Designing a minibinder against ZapA

The binder covers a largely hydrophobic helical surface and a neighbouring strand edge on the cell division protein ZapA from a Bdellovibrionales bacterium. All structures and binding effects here are computed, not measured.

Target sequence: MASIETLIAGKKYVLSSDDSEEHLEEVAQMVAKKIAAIQKDRPNLGLEKASIIAAFDFASLLIKGKKQGQEYRSAILNRAHQMLEKFNSELSASS

Starting binder, 64 residues: SEESVVEIDVDPAAERIERIIEGEEGEEEEAEEEAEEEEGEEARAAFAIALALVGARALLRFFN

This is the structural model for those sequences.
């Protein structure tokens, strides 16, 4: 099990995974970079909203990446999209 | 010494998200009752970050 410490939007997070430390660092860097870019473009976005937008963008990139009829990946992305829609609804109702 | 640090275990989070996506039964109802008490924005942000981490991992696996 690998464990790393990373900064996301200025807050410290400790991430753990059974993947290699190198892979976990790569994933964490991708997320931190995406969230930072979103907040740079929209400084008023909180961490929760920026993180959900990042997750949606990753799902969109999967759909656009290699669209050679990989239905398994499409099924996962459709399910992830349903979750993001639920979170977006809760964020609008929550304060 | 008493600094709060948010911990996210990516593998259990990925499994939980997959179960929610695939099943969507029972588990959400119990969590709703206990989680609705007064959980703050920090917990919701951590879950959103977990969702982004799972998505990023899937993206990296797709291109590698």
């Amino acid at each position: 099990m690998a464990s790393i410490e990373t900064l996301i939007a200025g807050k410290k997070y400790v991430l753990s995974s059974d993947d290699s430390e190198e892979h976990l660092e790569e994933v964490a860097q991708m997320v931190a970079k995406k969230i930072a870019a979103i907040q740079k473009d929209r400084p008023n976005l909180g961490l929760e909203k920026a993180s959900i937008i990042a997750a949606f963008d990753f799902a969109s990139l999967l759909i656009k990446g290699k669209k050679q009829g990989q239905e398994y990946r499409s099924a996962i992305l459709n399910r992830a999209h349903q979750m993001l829609e639920k979170f977006n609804s809760e964020l609008s109702a929550s304060s | 010494s008493e600094e709060s640090v948010v911990e996210i275990d990516v593998d259990p989070a990925a499994e939980r998200i997959e179960r929610i996506i695939e099943g969507e039964e029972g588990e959400e109802e119990e969590a709703e009752e206990e989680a609705e008490e007064e959980e703050g924005e920090e917990a919701r942000a951590a879950f959103a970050i977990a969702l982004a981490l799972v998505g990023a991992r899937a993206l990296l696996r797709f291109f590698n």

Each trial makes substitutions in the parent, the best binder so far, and is compared with it.

Q: Binder F62 rests against target L62, G65 and K66. What does F62→Q do in trial 1?

A: The design ranks about the same, so the parent stays. Glutamine keeps only the G65 contact while small contacts appear elsewhere, suggesting the ring is dispensable.

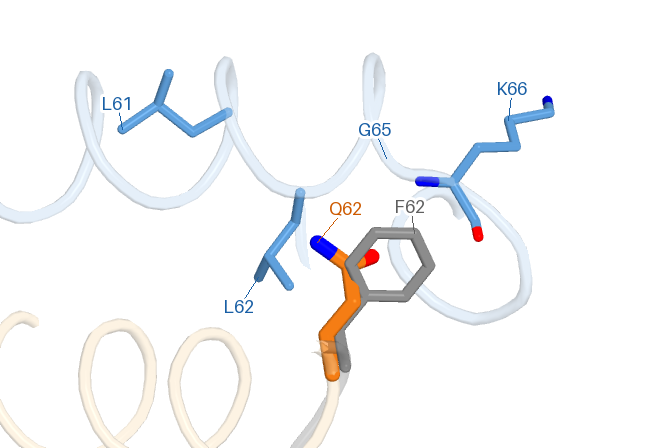
F62→Q near target L62, G65 and K66, with the old binder overlaid on the new pose (old side chain gray, new orange, target blue). In every panel, a dashed line is a polar contact in that particular model; the text follows the consensus of the predictions, so the two can differ.

Q: Trial 2 makes E28→R, A31→F, A45→T and G55→S. Binder E28 and A31 lack steady contacts, A45 meets target L47 and E48, and G55 grazes target F58 and L62. What follows?

A: Predicted affinity is higher, and this becomes the parent. T45 keeps the same partners, S55 settles against target A55 and F58, and R28 and F31 make no lasting contact. Serine may fill space and steady the helix, but its share is unknown.

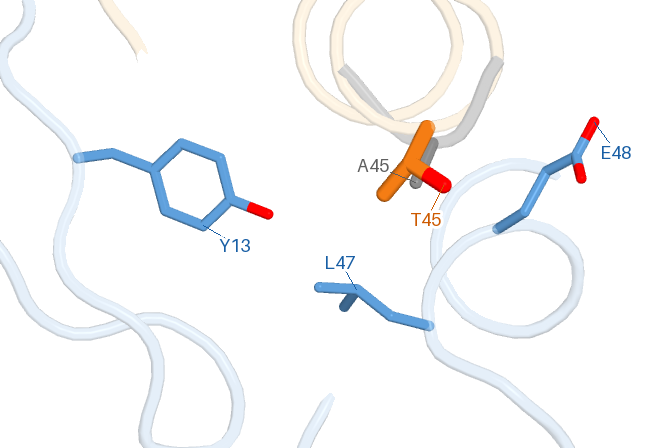
A45→T beside target Y13, L47 and E48.

Q: Binder E42 has no steady partner, R44 forms a salt bridge with target E48, A52 meets target V31 and A55, and F63 brushes target G65. How does trial 3 fare with E42→D, R44→F, A52→D and F63→L?

A: It ranks far lower, with no reliable placement. Burying aspartate among nonpolar residues is a likely cost, as is losing the salt bridge.

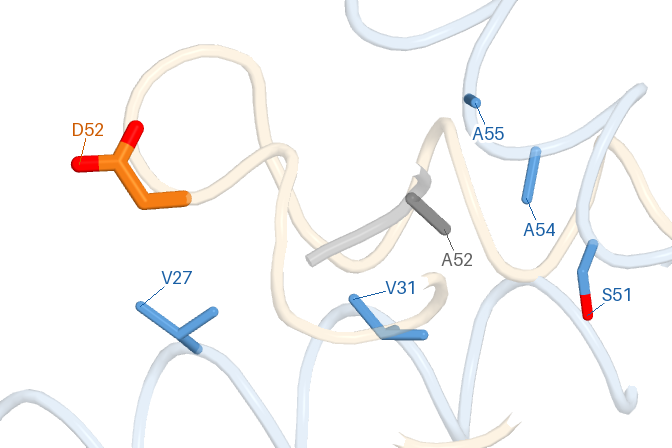
A52→D overlaid on the parent's pose, near target V31, A54 and A55.

Q: Trial 4 combines L53→V, S55→H, A56→K and L60→F. The old residues line target L15, E26, V27, M30, V31, A55 and F58. What happens?

A: The modelled interface deteriorates sharply, leaving the binder's position uncertain. This greasy surface probably accommodates histidine and charged lysine poorly, though neither is tested alone.

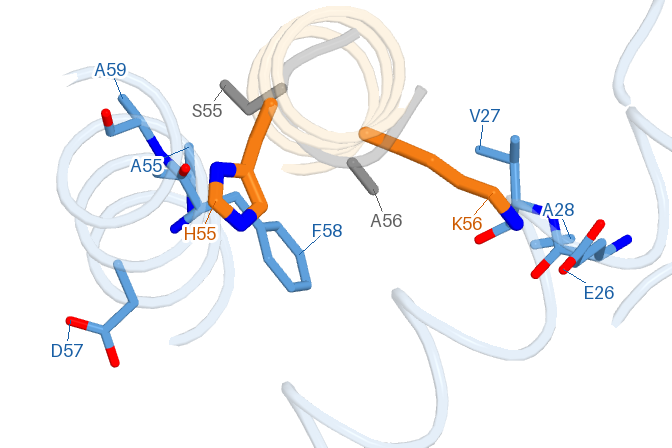
S55→H and A56→K overlaid on the parent's pose, near target V27, A55 and F58.

Q: Binder V10 hydrogen-bonds through its backbone to target S16, T45 meets target L47 and E48, S55 meets target A55 and F58, and R57 engages target S17, D19 and V27. What of trial 5, with V10→I, T45→V, S55→G and R57→L?

A: It is predicted to bind much worse, and no dependable complex emerges. Leucine cannot reproduce arginine's hydrogen bond to S17 or salt bridge to D19, which may explain the drop.

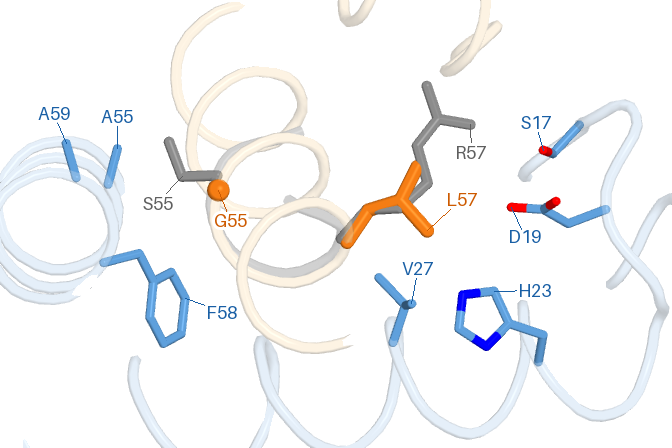
R57→L and S55→G near target S17, D19 and F58.

Q: Trial 6 makes E7→K, I8→A, E42→I and F62→N. Binder E7 and I8 lie along target Y13 through S16, E42 is unpartnered, and F62 meets target L62, G65 and K66. How does it rank?

A: Far lower, without a trustworthy pose. Alanine can still form backbone hydrogen bonds, but probably leaves a gap against target Y13 and L15.

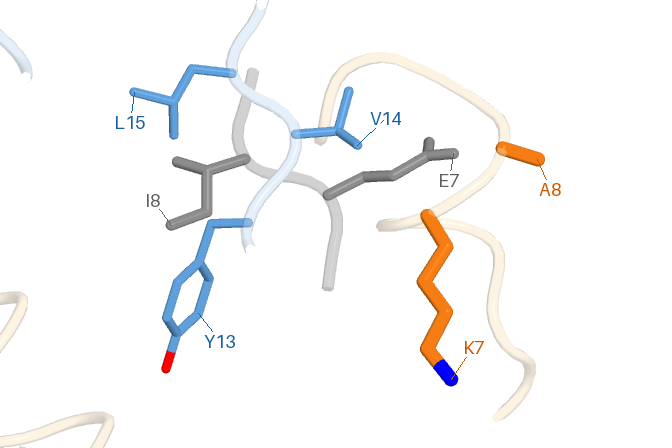
I8→A and E7→K overlaid on the parent's pose, beside target Y13, V14 and L15.

Q: Binder V5 and E7 share target V14, with V5 also reaching K12 and Y13. Binder T45 meets target L47 and E48, and A56 meets target M30 and F58. What comes of V5→Q, E7→M, T45→K and A56→L in trial 7?

A: Predicted affinity is lower, and the binding geometry is unresolved. Polar replacements at 5 and 45 may disturb nonpolar packing.

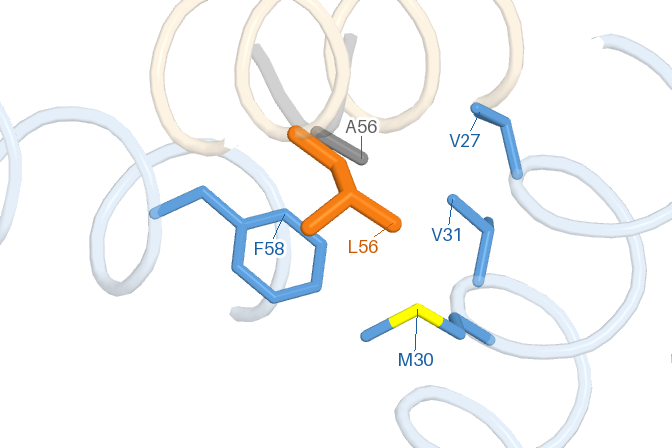
A56→L among target V27, M30, V31 and F58.

Q: Trial 8 makes D11→E, A48→L, L51→A and A56→L. Binder D11 hydrogen-bonds to target S17 and D18, A48 meets target E48 and I52, L51 meets target A55, and A56 meets target M30 and F58. What results?

A: The modelled interface improves, giving a new parent. E11 keeps the hydrogen bonds, L48 adds target S51, L56 adds target V27, and A51 only skims target A55. Binder R28 and F31 now reach target I52 and A55, respectively, while a few other contacts lapse. The leucines plausibly fill spare room, so A56→L alone seems unlikely to explain trial 7.

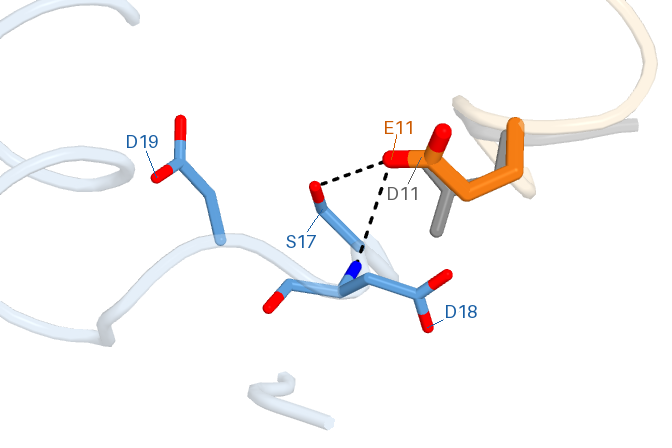
D11→E beside target S17, D18 and D19.

Q: Binder R28 touches target I52, F31 touches target A55, F56 and A59, L56 touches target V27, M30 and F58, and R57 bonds to target S17. Where do R28→E, F31→E, L56→A and R57→L leave trial 9?

A: It ranks much lower and cannot be placed with confidence. Two new acids facing hydrophobic residues, a smaller side chain at 56 and a lost hydrogen bond could all contribute.

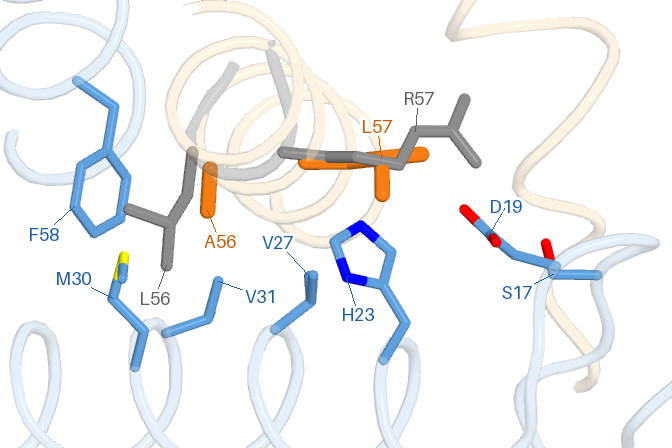
L56→A and R57→L near target S17, V27, M30 and F58.

Q: Trial 10 makes E25→G, A52→M, R57→S and L60→S. Binder E25 grazes target I63, A52 nestles against target V31, A54 and A55, R57 bonds to target S17, and L60 skims target V27 and M30. What is the effect?

A: Predicted affinity falls steeply, with no convincing pose. Methionine may overfill the space at 52, and serine is probably too short to replace R57.

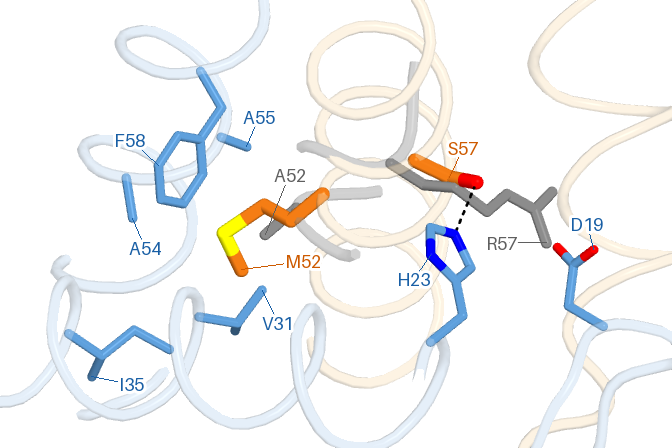
A52→M and R57→S near target D19, V31, A54 and A55.

Q: Binder E27 makes only glancing contact with target F56. What does E27→V do in trial 11?

A: The design is predicted to bind far better and becomes the parent. Valine sits against the F56 ring, and binder I21 and E24 gain contacts with target A59 and I63, respectively, although binder F31 leaves F56. Replacing a charge with a compact hydrophobic group likely lets this face close onto the target.

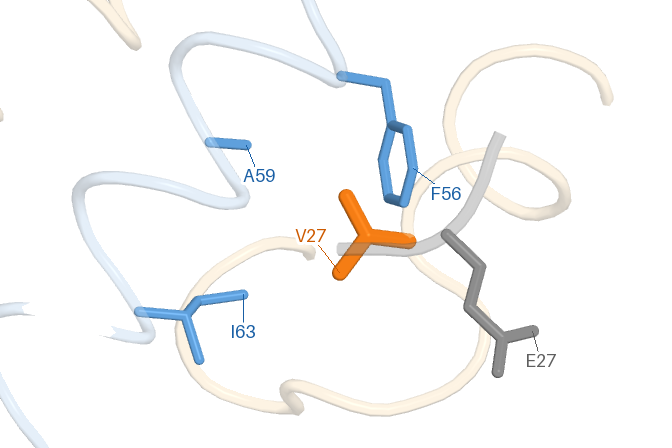
E27→V beside target F56, A59 and I63.

Q: Trial 12 combines E3→V, I21→F, E41→K and R44→K. Binder E3 has no steady contact, I21 meets target A59 and I63, E41 lies near like-charged target E48, and R44 pairs with that acid. How does it compare?

A: It ranks far lower, and its pose is uncertain. Lysines should suit E48 in charge, so crowding by phenylalanine or loss of arginine's geometry may be responsible.

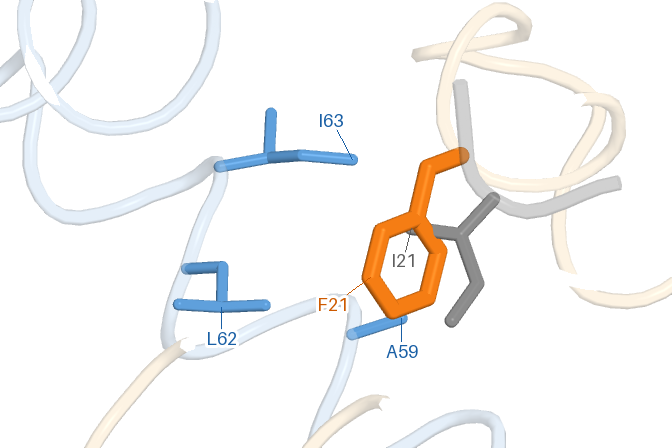
I21→F near target A59, L62 and I63.

Q: Binder R28 lies across target I52 and F56. What follows from R28→E in trial 13?

A: The modelled interface deteriorates greatly, and no reliable complex forms. Arginine's long stem can cover hydrophobic residues, whereas glutamate probably brings its charge too close. The starting binder has E28 out of contact, so the penalty may depend on this face being engaged.

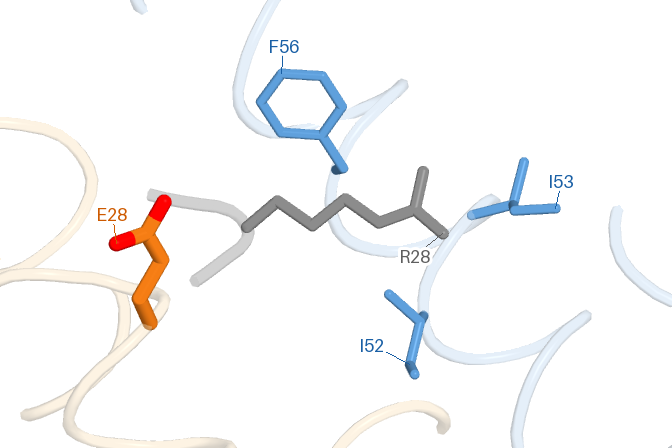
R28→E overlaid on the parent's pose, near target I52, I53 and F56.

Q: Trial 14 makes V6→I, E41→Q, L48→H and L56→M. Binder V6 adjoins target Y13 and V14, E41 is near target E48, L48 meets target E48, S51 and I52, and L56 meets target V27, M30 and F58. What happens?

A: Predicted affinity is much lower, yet most contacts survive. I6 adds a backbone bond to target K12, Q41 grazes target E48, M56 keeps its partners, and binder H48 and R44 no longer pack against E48. Histidine may be too polar here, but the contacts do not explain so large a drop.

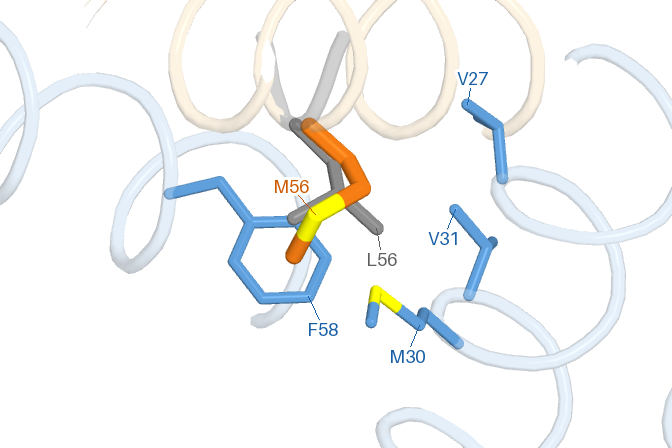
L56→M among target V27, M30, V31 and F58.

Q: Binder V10 touches target S16 and S17 and bonds to the S16 backbone. What does V10→I change in trial 15?

A: The ranking barely moves, and the parent stays. Isoleucine keeps the backbone bond and S17 contact, suggesting either side chain serves.

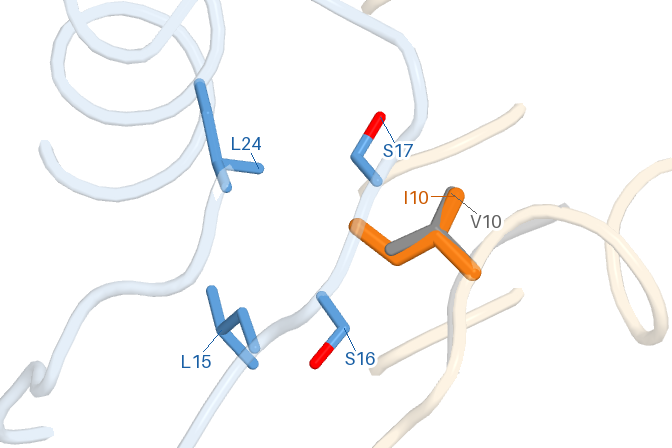
V10→I near target L15, S16 and S17.

Q: Binder E11 hydrogen-bonds to target S17 and the D18 backbone. How does E11→D fare in trial 16?

A: Predicted affinity is essentially unchanged, so E11 is retained. Aspartate makes both bonds, hinting that the other substitutions account for the gain in trial 8.

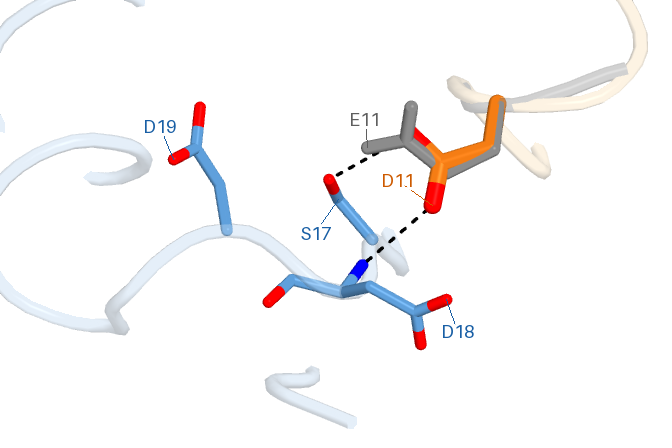
E11→D beside target S17, D18 and D19.

Q: Trial 17 makes E7→F, I8→W, I49→N and R61→Y. Binder E7 brushes target V14, I8 meets target Y13 and L15, I49 meets target I8 and Y13, and R61 pairs with target D19. What results?

A: It is predicted to bind far worse, with no settled placement. Tryptophan may crowd the strand, asparagine puts a polar group into hydrophobic packing, and tyrosine cannot form the salt bridge.

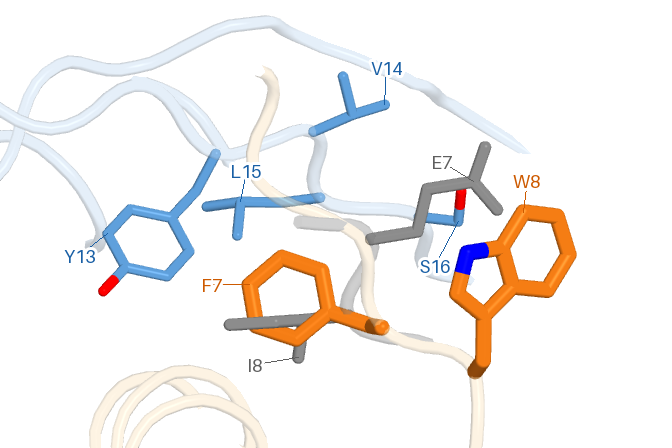
I8→W and E7→F overlaid on the parent's pose, along target Y13 through S16.

The best design comes from trial 11 and carries the substitutions of trials 2 and 8 as well. It ranks far higher than the start, with a confidently modelled interface.

Final binder: SEESVVEIDVEPAAERIERIIEGEEGVREEFEEEAEEEEGEEARTAFLIAAALVSLRALLRFFN

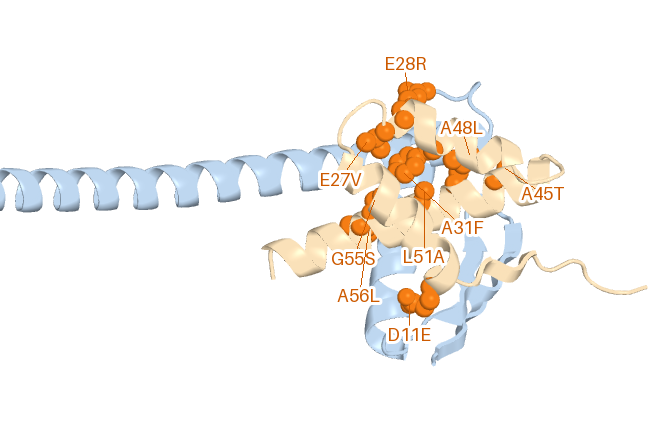
The final complex, target pale blue and binder pale orange, with side chains that differ from the start as orange spheres.

The predictions favor a binder that pairs with the target's V14 to S16 strand through positions 6, 8 and 10, with a medium hydrophobic side chain at 8. They favor a helix carrying leucines at 48, 53 and 56, isoleucine at 49 and small residues at 52 and 55, covering target Y13, L15, V27, M30, V31, I52 and F58. At the rim, they retain binder R44, R57 and R61 toward target E48, S17 and D19, respectively, and accept either acid at 11.

Much of that evidence comes from grouped substitutions. The clearest preferences are for binder V27 and R28 over the target's I52 and F56 patch, where glutamate is disfavored at either position. More tentatively, avoid burying charge along the helix, enlarging 52, or placing bulky rings at 8 and 21.